# Side-chain substitutions in a minibinder against 2-isopropylmalate synthase

The target is 2-isopropylmalate synthase from Actinomycetes, and the sequence used may represent just one domain. Its site spans a helical surface and a neighbouring region of strands and loops.

Target sequence: MDELRIRTTILQEGPAASIRLTDQQVSALGGARNAPVTVTIGDRTARLRIGQMGGESMVGLSKASRAELGVEYGDEVEAIIALDTADRPVELPPELEAALAEDPAARAAFDSLAPSKRKEMARGIADAKAAETKQRRLEKALEQLRAITAG

Starting minibinder, 94 residues: SGLSDREERRIIRRLLRELREAVRRKNVRAIFAIYLEIMRLFAGGLSSRELAAAVRAFVERFEFYAMILRDPGQEDEFLESADYAARRLERFLN

Predicted complex (target, then binder):
Amino acid sequence: MDELRIRTTILQEGPAASIRLTDQQVSALGGARNAPVTVTIGDRTARLRIGQMGGESMVGLSKASRAELGVEYGDEVEAIIALDTADRPVELPPELEAALAEDPAARAAFDSLAPSKRKEMARGIADAKAAETKQRRLEKALEQLRAITAG
Amino acid sequence: SGLSDREERRIIRRLLRELREAVRRKNVRAIFAIYLEIMRLFAGGLSSRELAAAVRAFVERFEFYAMILRDPGQEDEFLESADYAARRLERFLN
């Protein structure tokens, strides 16, 4: 599917906002649980990302992206959402970022990996649903990185 | 975790105090380090089902904000959001 067209309400998420997506809508887009997307409302487009909270998928909206799209909490909008296939830097899941910040040798080893390996490691952690699985994948990743620095 | 519920709550309260201090100091690195300590405690299993649910909500909300507020110009919004997440868990702990 090239585009998802929905009528939706901009929801408040503390200081941030979201557009909620059903599982069927995420599946129709064909991307990963945390896929980058473009969102178009009227004639304005923002580059955003799908996120997860409470078992639900949503597109997160910062203050800047709300201003870019011209929307506020509670607005009912028609949004066009599509996977963003443009090249983007590898984005680390928060737990990997935190662990590498504490371990400069592992950070260096991670940076030495081929881009596809960095992406695979990051995605494997980010795609885990359960915290126990995320932790296990994080520890496995750190073991692999530490083995590189030991060699 | 192997700790009692009371001990778990005491540790989490301390971590949240440190997190909110890190927010005041705009110390993003410290915020992520504290998040990781909380996540590791949660992943190891908490004694109380109620505490586990509250900590899960914090972890998920923190991760959501960290993923959507990654650009350099979004640091203040991230700090505000991390503080919001911490305050919600503090309210549960009283």

Every structure and outcome described here is computed, and none rests on a binding measurement. Each variant is made from, and compared with, the working design, meaning the best so far. Residues introduced by "target", singly or in a series, belong to the enzyme; all others belong to the binder.

## 1. R29->L/I68->Y/Y84->L

In the starting design, I68 on helix 3 rests on target G60, Y84 on helix 4 covers target G14 and P15, and R29 on helix 2 has no stable partner. The variant is predicted to bind far more weakly.

Y68 hydrogen-bonds to the backbone of target R49 and G51, and L29 reaches target A101, but L84 leaves the loop uncovered. Losing the aromatic ring over proline may outweigh the gains, although the substitutions are not separated.

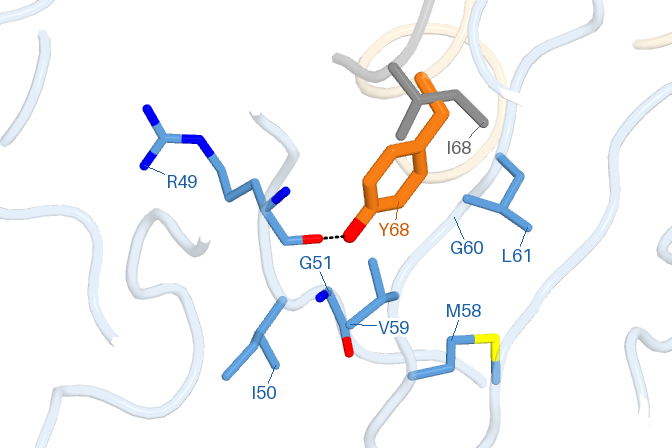
I68->Y near target R49, G51 and G60, with the old side chain gray, the new one orange and target residues blue. In every panel, a dashed line is a polar contact in that particular model; some don't hold up in repeat predictions, and the text doesn't count them.

## 2. M39->F/I68->V

M39 on helix 2 touches target Q135, while I68 lies on target G60. Predicted affinity is higher, and both substitutions enter the working design.

F39 fits against target E95, A131, K134 and Q135, and the smaller V68 still meets target G60. Elsewhere, R40 gains a salt bridge to target E139. The phenyl ring plausibly fills the space between target helices better than methionine, though valine may also contribute.

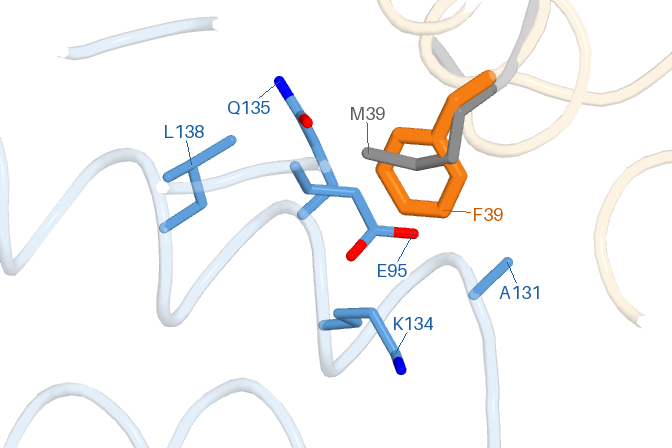
M39->F among target E95, A131, K134 and Q135.

## 3. L36->H/A43->N/E63->W

On helix 2, L36 contacts target E95, A98 and A99, and A43 contacts target A131 and Q135. E63 on helix 3 forms a salt bridge with target K134. Predicted binding is greatly reduced.

None of the new side chains holds a stable contact, and F39 separates from target A131 and K134. Polar groups facing alanines, together with a bulky ring in place of the salt bridge, probably disrupt the close fit of the helices.

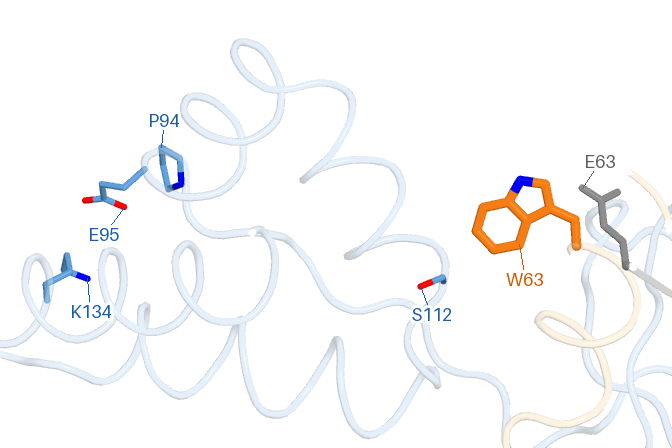
E63->W beside target P94, E95 and K134.

## 4. R40->Q/E63->L

R40 on helix 2 pairs with target E139. E63 pairs with target K134 and lies against target P94 and the similarly charged target E95. This variant has lower predicted affinity.

Q40 hydrogen-bonds to target Q135, and L63 retains only target P94. The neutral contacts apparently fail to make up for the lost salt bridges.

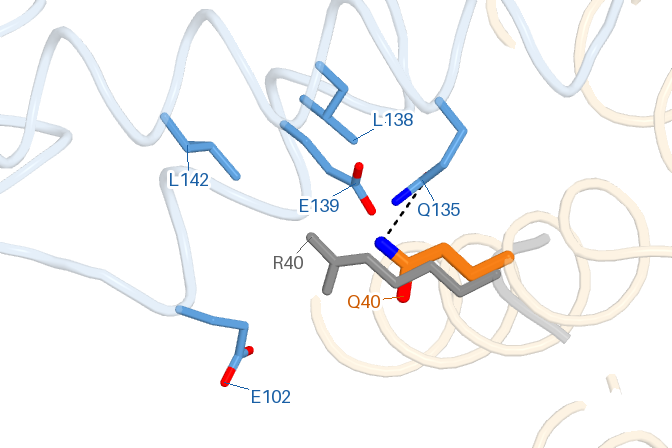
R40->Q near target E102, Q135 and E139.

## 5. E63->L

Here E63 is replaced alone, removing both its attraction to target K134 and its repulsion from target E95. Predicted binding is reduced.

L63 touches target P94, which F62 no longer reaches. The salt bridge seems to be worth more than relief from the nearby like charge, so an apparently awkward acid can still be useful.

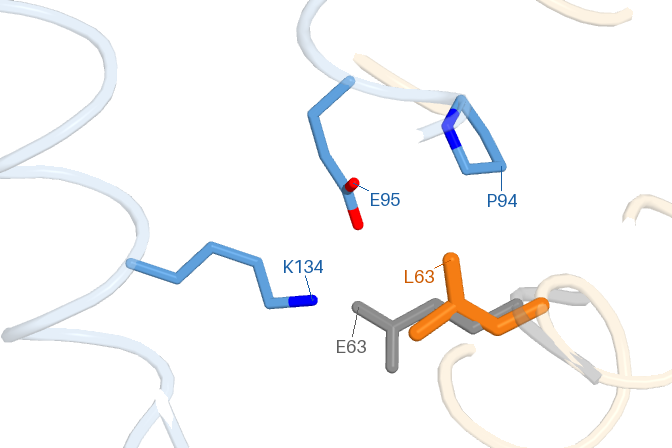
E63->L with target P94, E95 and K134.

## 6. A43->R

The small A43 sits against target A131 and Q135. With arginine here, predicted binding is essentially unchanged, and the working design keeps alanine.

R43 preserves those contacts and adds target E132, while R40 loses its salt bridge to target E139. The position appears to have room for a long side chain, with gain and loss perhaps cancelling.

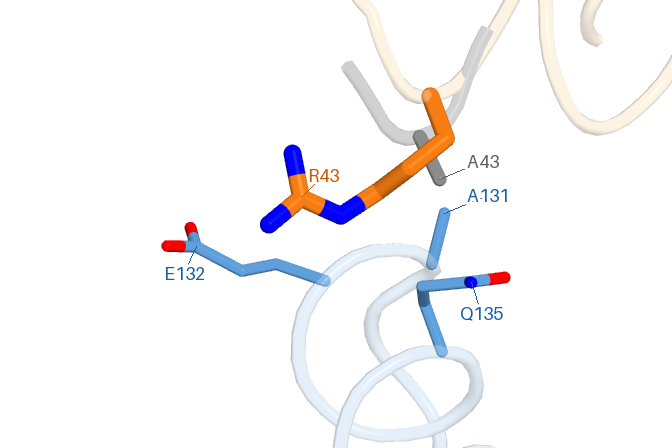
A43->R alongside target A131, E132 and Q135.

## 7. F39->L/R70->M

F39 spans target E95, A131, K134 and Q135, and R70, in the loop after helix 3, touches target E91. The variant is predicted to bind more weakly.

L39 reaches only target E95, and M70 finds no lasting partner. Leucine is probably too small to bridge the target helices, although removing a positive charge near a glutamate may also matter.

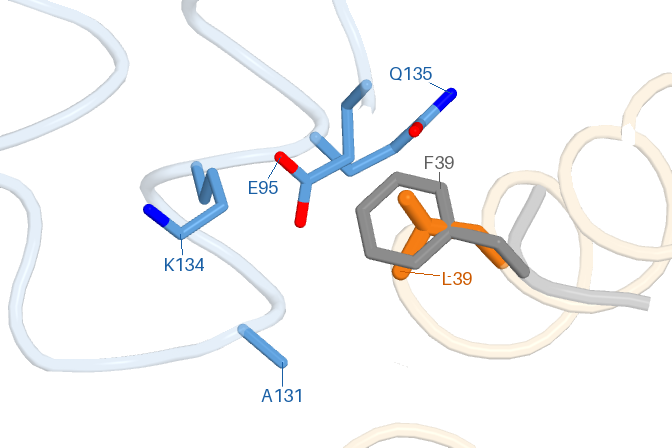
F39->L facing target E95, A131, K134 and Q135.

## 8. A33->L/R70->E/E80->G

A33 on helix 2 grazes target A98, R70 meets target E91, and E80 on helix 4 rests on target P15. Predicted affinity is much lower.

The binder shifts on the target. E70 forms a salt bridge with target R49, but L33 has no stable contact and G80 only brushes target P15. The reversed charge may pull the binder out of register, and glycine may destabilize helix 4.

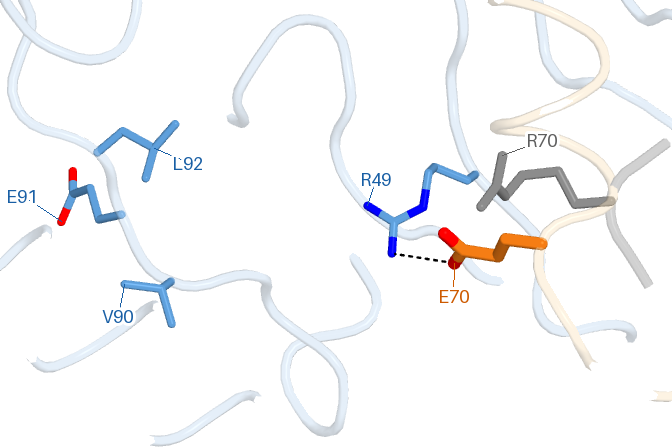
R70->E near target R49, V90, E91 and L92.

## 9. F32->Y

F32 on helix 2 lies across target P94, E97 and A98. Predicted binding is improved, and tyrosine joins the working design.

Y32 touches the same residues, while V68 gains a contact with target S62. The hydroxyl may suit the polar surroundings of target E97, but the local contacts do not explain the gain.

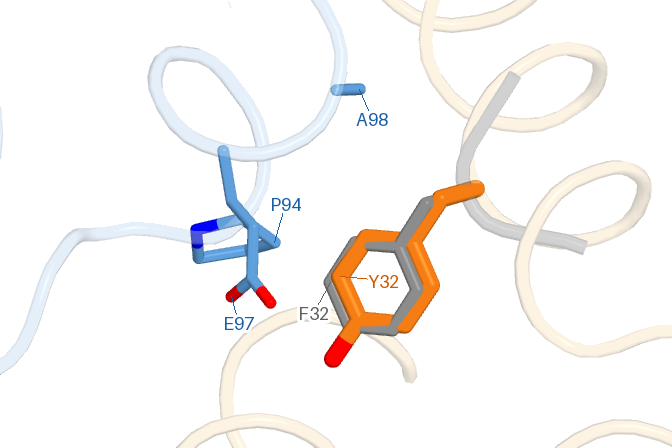
F32->Y over target P94, E97 and A98.

## 10. M67->Q

M67 on helix 3 makes only glancing contact with target R49 and the target stretch from E91 to P94. Predicted affinity is about the same, so the working design stays as it is.

Q67 settles against target R49. An amide is a reasonable neighbour for arginine, but this contact alone seems to add little.

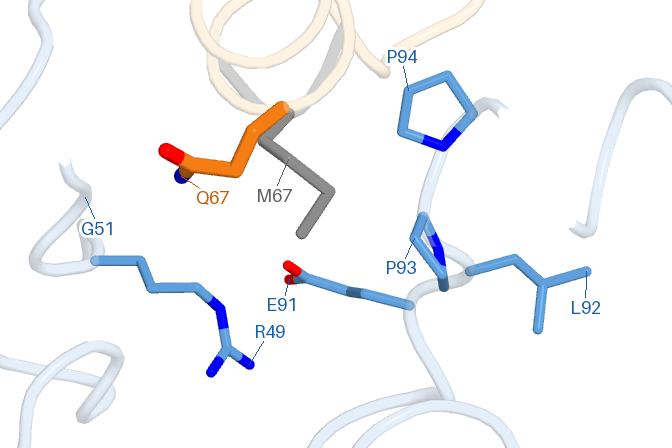
M67->Q near target R49, E91 and P94.

## 11. G44->S/M67->Q/S81->A

G44 on helix 2 has no stable target contact, M67 skims target R49 and E91 through P94, and S81 on helix 4 touches target P15. The variant is predicted to bind more tightly, and all three substitutions are carried forward.

S44 remains off the interface, Q67 meets target R49, and A81 stays on target P15, now joined by Y65. Because M67->Q alone is neutral, the gain likely involves the other substitutions or the combination. Both glycine to serine and serine to alanine generally favor helix formation.

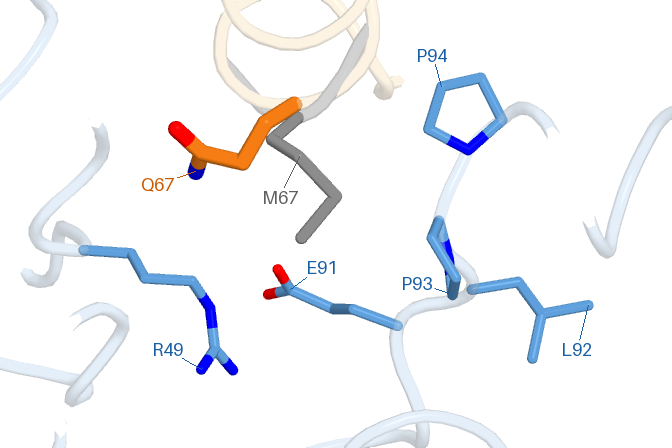
M67->Q with target R49 and E91 through P94.

## 12. R29->I/E60->L/E80->N

In the working design, R29 hydrogen-bonds to the backbone of target A101. E60 on helix 3 bonds to that of target G54 and touches target M53, while E80 contacts target P15. Predicted binding is sharply reduced.

I29 disengages, L60 touches target G54 without a hydrogen bond, and N80 scarcely reaches target P15. Neighbouring contacts also rearrange. A likely cost is that aliphatic side chains cannot replace the bonds to the target backbone.

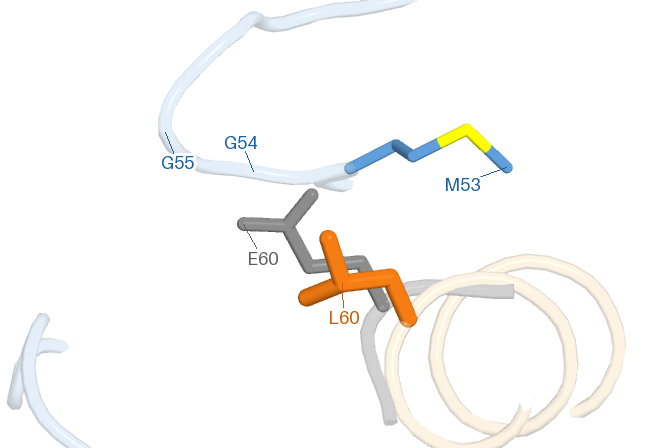
E60->L beside target M53, G54 and G55.

## 13. E77->R

E77 on helix 4 lies against target K63 and hydrogen-bonds to its backbone. Reversing the charge lowers predicted affinity.

R77 merely grazes target P15, and Y84 loses its hold on that proline. Arginine probably fails both as a hydrogen-bond acceptor and as a neighbour for the target's lysine.

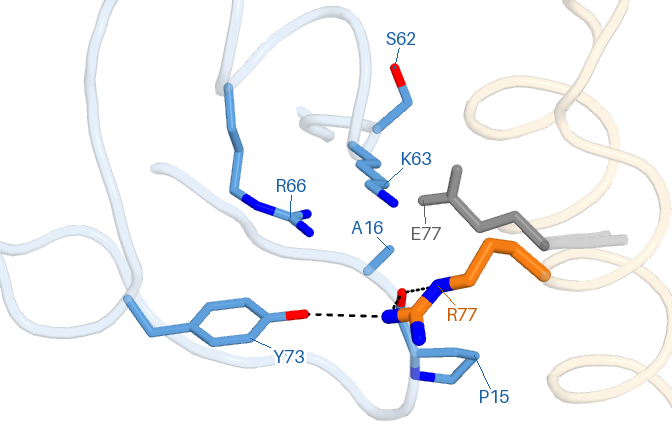
E77->R near target P15, S62 and K63.

## 14. Y32->H/L36->R/E75->Q

Y32 covers target P94, E97 and A98, and L36 covers target E95, A98 and A99. E75 on helix 4 has no regular partner. The predicted affinity of this variant is far lower.

R36 gains a salt bridge to target E102, but H32 keeps only marginal contact and R29 loses its backbone bond. This suggests that an added charge pair cannot compensate for looser packing along this target helix.

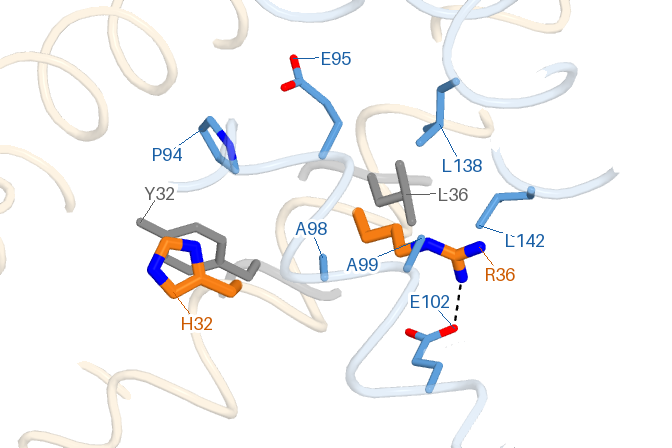
L36->R and Y32->H along target P94, A98, A99 and E102.

## 15. Q67->D

Q67 rests against target R49. With aspartate in its place, the binder is predicted to bind more weakly.

D67 forms a salt bridge with target R49 but also sits close to target E91. That repulsion, plus the cost of desolvating a charge, may explain why neutral glutamine or methionine suits this mixed-charge spot better.

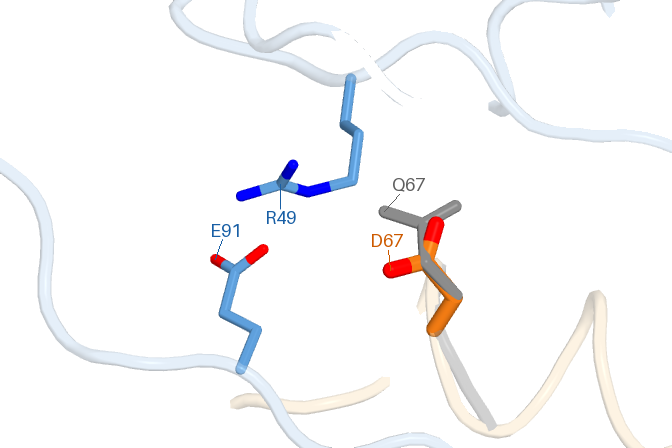
Q67->D with target R49 and E91.

## 16. A33->H/F39->H/Y65->S

A33 lightly touches target E102, and F39 bridges the target helices. Y65 on helix 3 contacts target E13, P15 and A16 and hydrogen-bonds to the backbone of target E13. Predicted binding is much reduced.

The binder adopts a different pose, with H33 on target S112, H39 on target A105 and S65 unengaged. Replacing large hydrophobic rings on both halves of the interface probably removes the anchors for the original orientation.

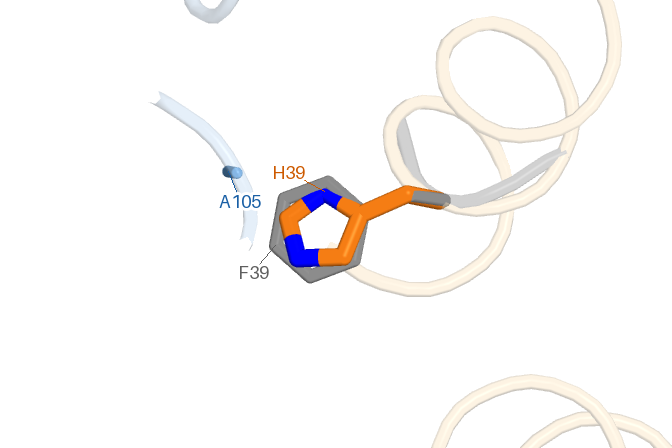
F39->H near target A105, with the old binder laid onto the new pose.

## 17. Y65->K/A81->Q

Y65 lies along target E13, P15 and A16, and A81 also meets target P15. The variant is predicted to bind much more weakly.

Q81 still touches the proline, whereas K65 makes no lasting contact. Loss of the tyrosine's packing and backbone bond is the likelier cause, though position 65 is not changed alone.

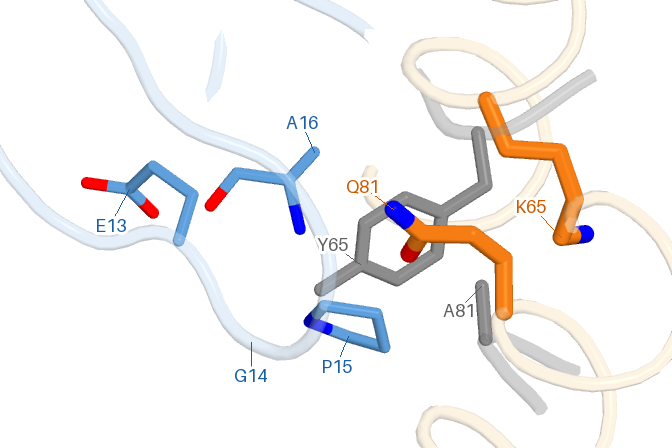
Y65->K and A81->Q around target E13, G14, P15 and A16.

## 18. L36->V/F62->Y/E63->R

L36 contacts target E95, A98 and A99, F62 on helix 3 touches target P94, and E63 pairs with target K134. Predicted affinity falls steeply.

All three new residues lose stable contact, and R29, Y32 and F39 give up contacts too. Valine may be too short, and arginine may be repelled by target K134; the share due to tyrosine is unclear.

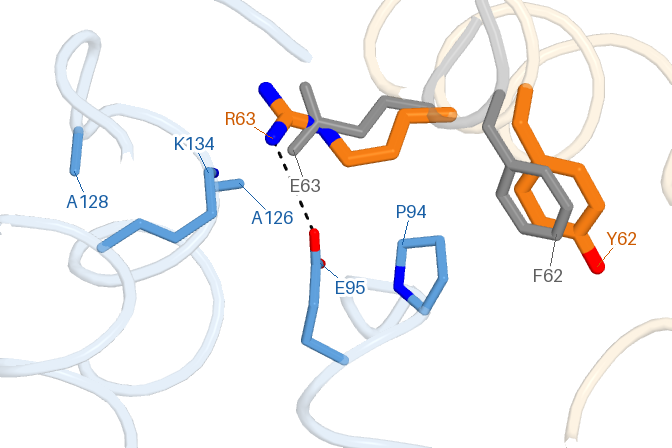
E63->R and F62->Y near target P94, E95 and K134.

## The best design and what the target favors

Variant 11 is the best overall. It carries F32->Y/M39->F/G44->S/M67->Q/I68->V/S81->A and is predicted to bind far more tightly than the starting design, with a confidently modelled interface.

Final sequence: SGLSDREERRIIRRLLRELREAVRRKNVRAIYAIYLEIFRLFASGLSSRELAAAVRAFVERFEFYAQVLRDPGQEDEFLEAADYAARRLERFLN

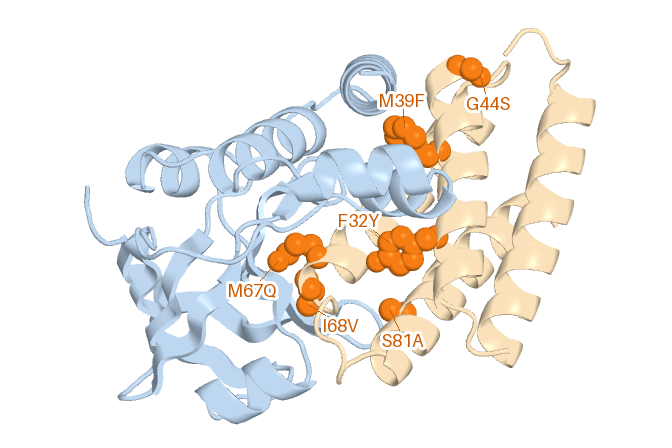
The final complex, with the target pale blue, the binder pale orange and side chains that differ from the start as orange spheres.

On the target's helical surface, the predictions favor broad hydrophobic packing: tyrosine at binder position 32, leucine at 36 and phenylalanine at 39, supported by glutamate at 63 opposite target K134. On the strands and loops, F64 and V68 cover the area around target G60, while Y65, A81 and Y84 surround target P15. A neutral side chain suits position 67, and R29, E60 and E77 supply hydrogen bonds to the target backbone. Position 43 accepts either alanine or arginine.

The predictions disfavor shrinking the aromatic anchors, removing the acid at 63, reversing the charge at 77 and placing an acid at 67. New salt bridges do not pay off when they come with lost packing or a shifted pose. The preferences at 32, 43, 63, 67 and 77 rest on single substitutions; the others are inferred from combined changes or modelled contacts and are less certain.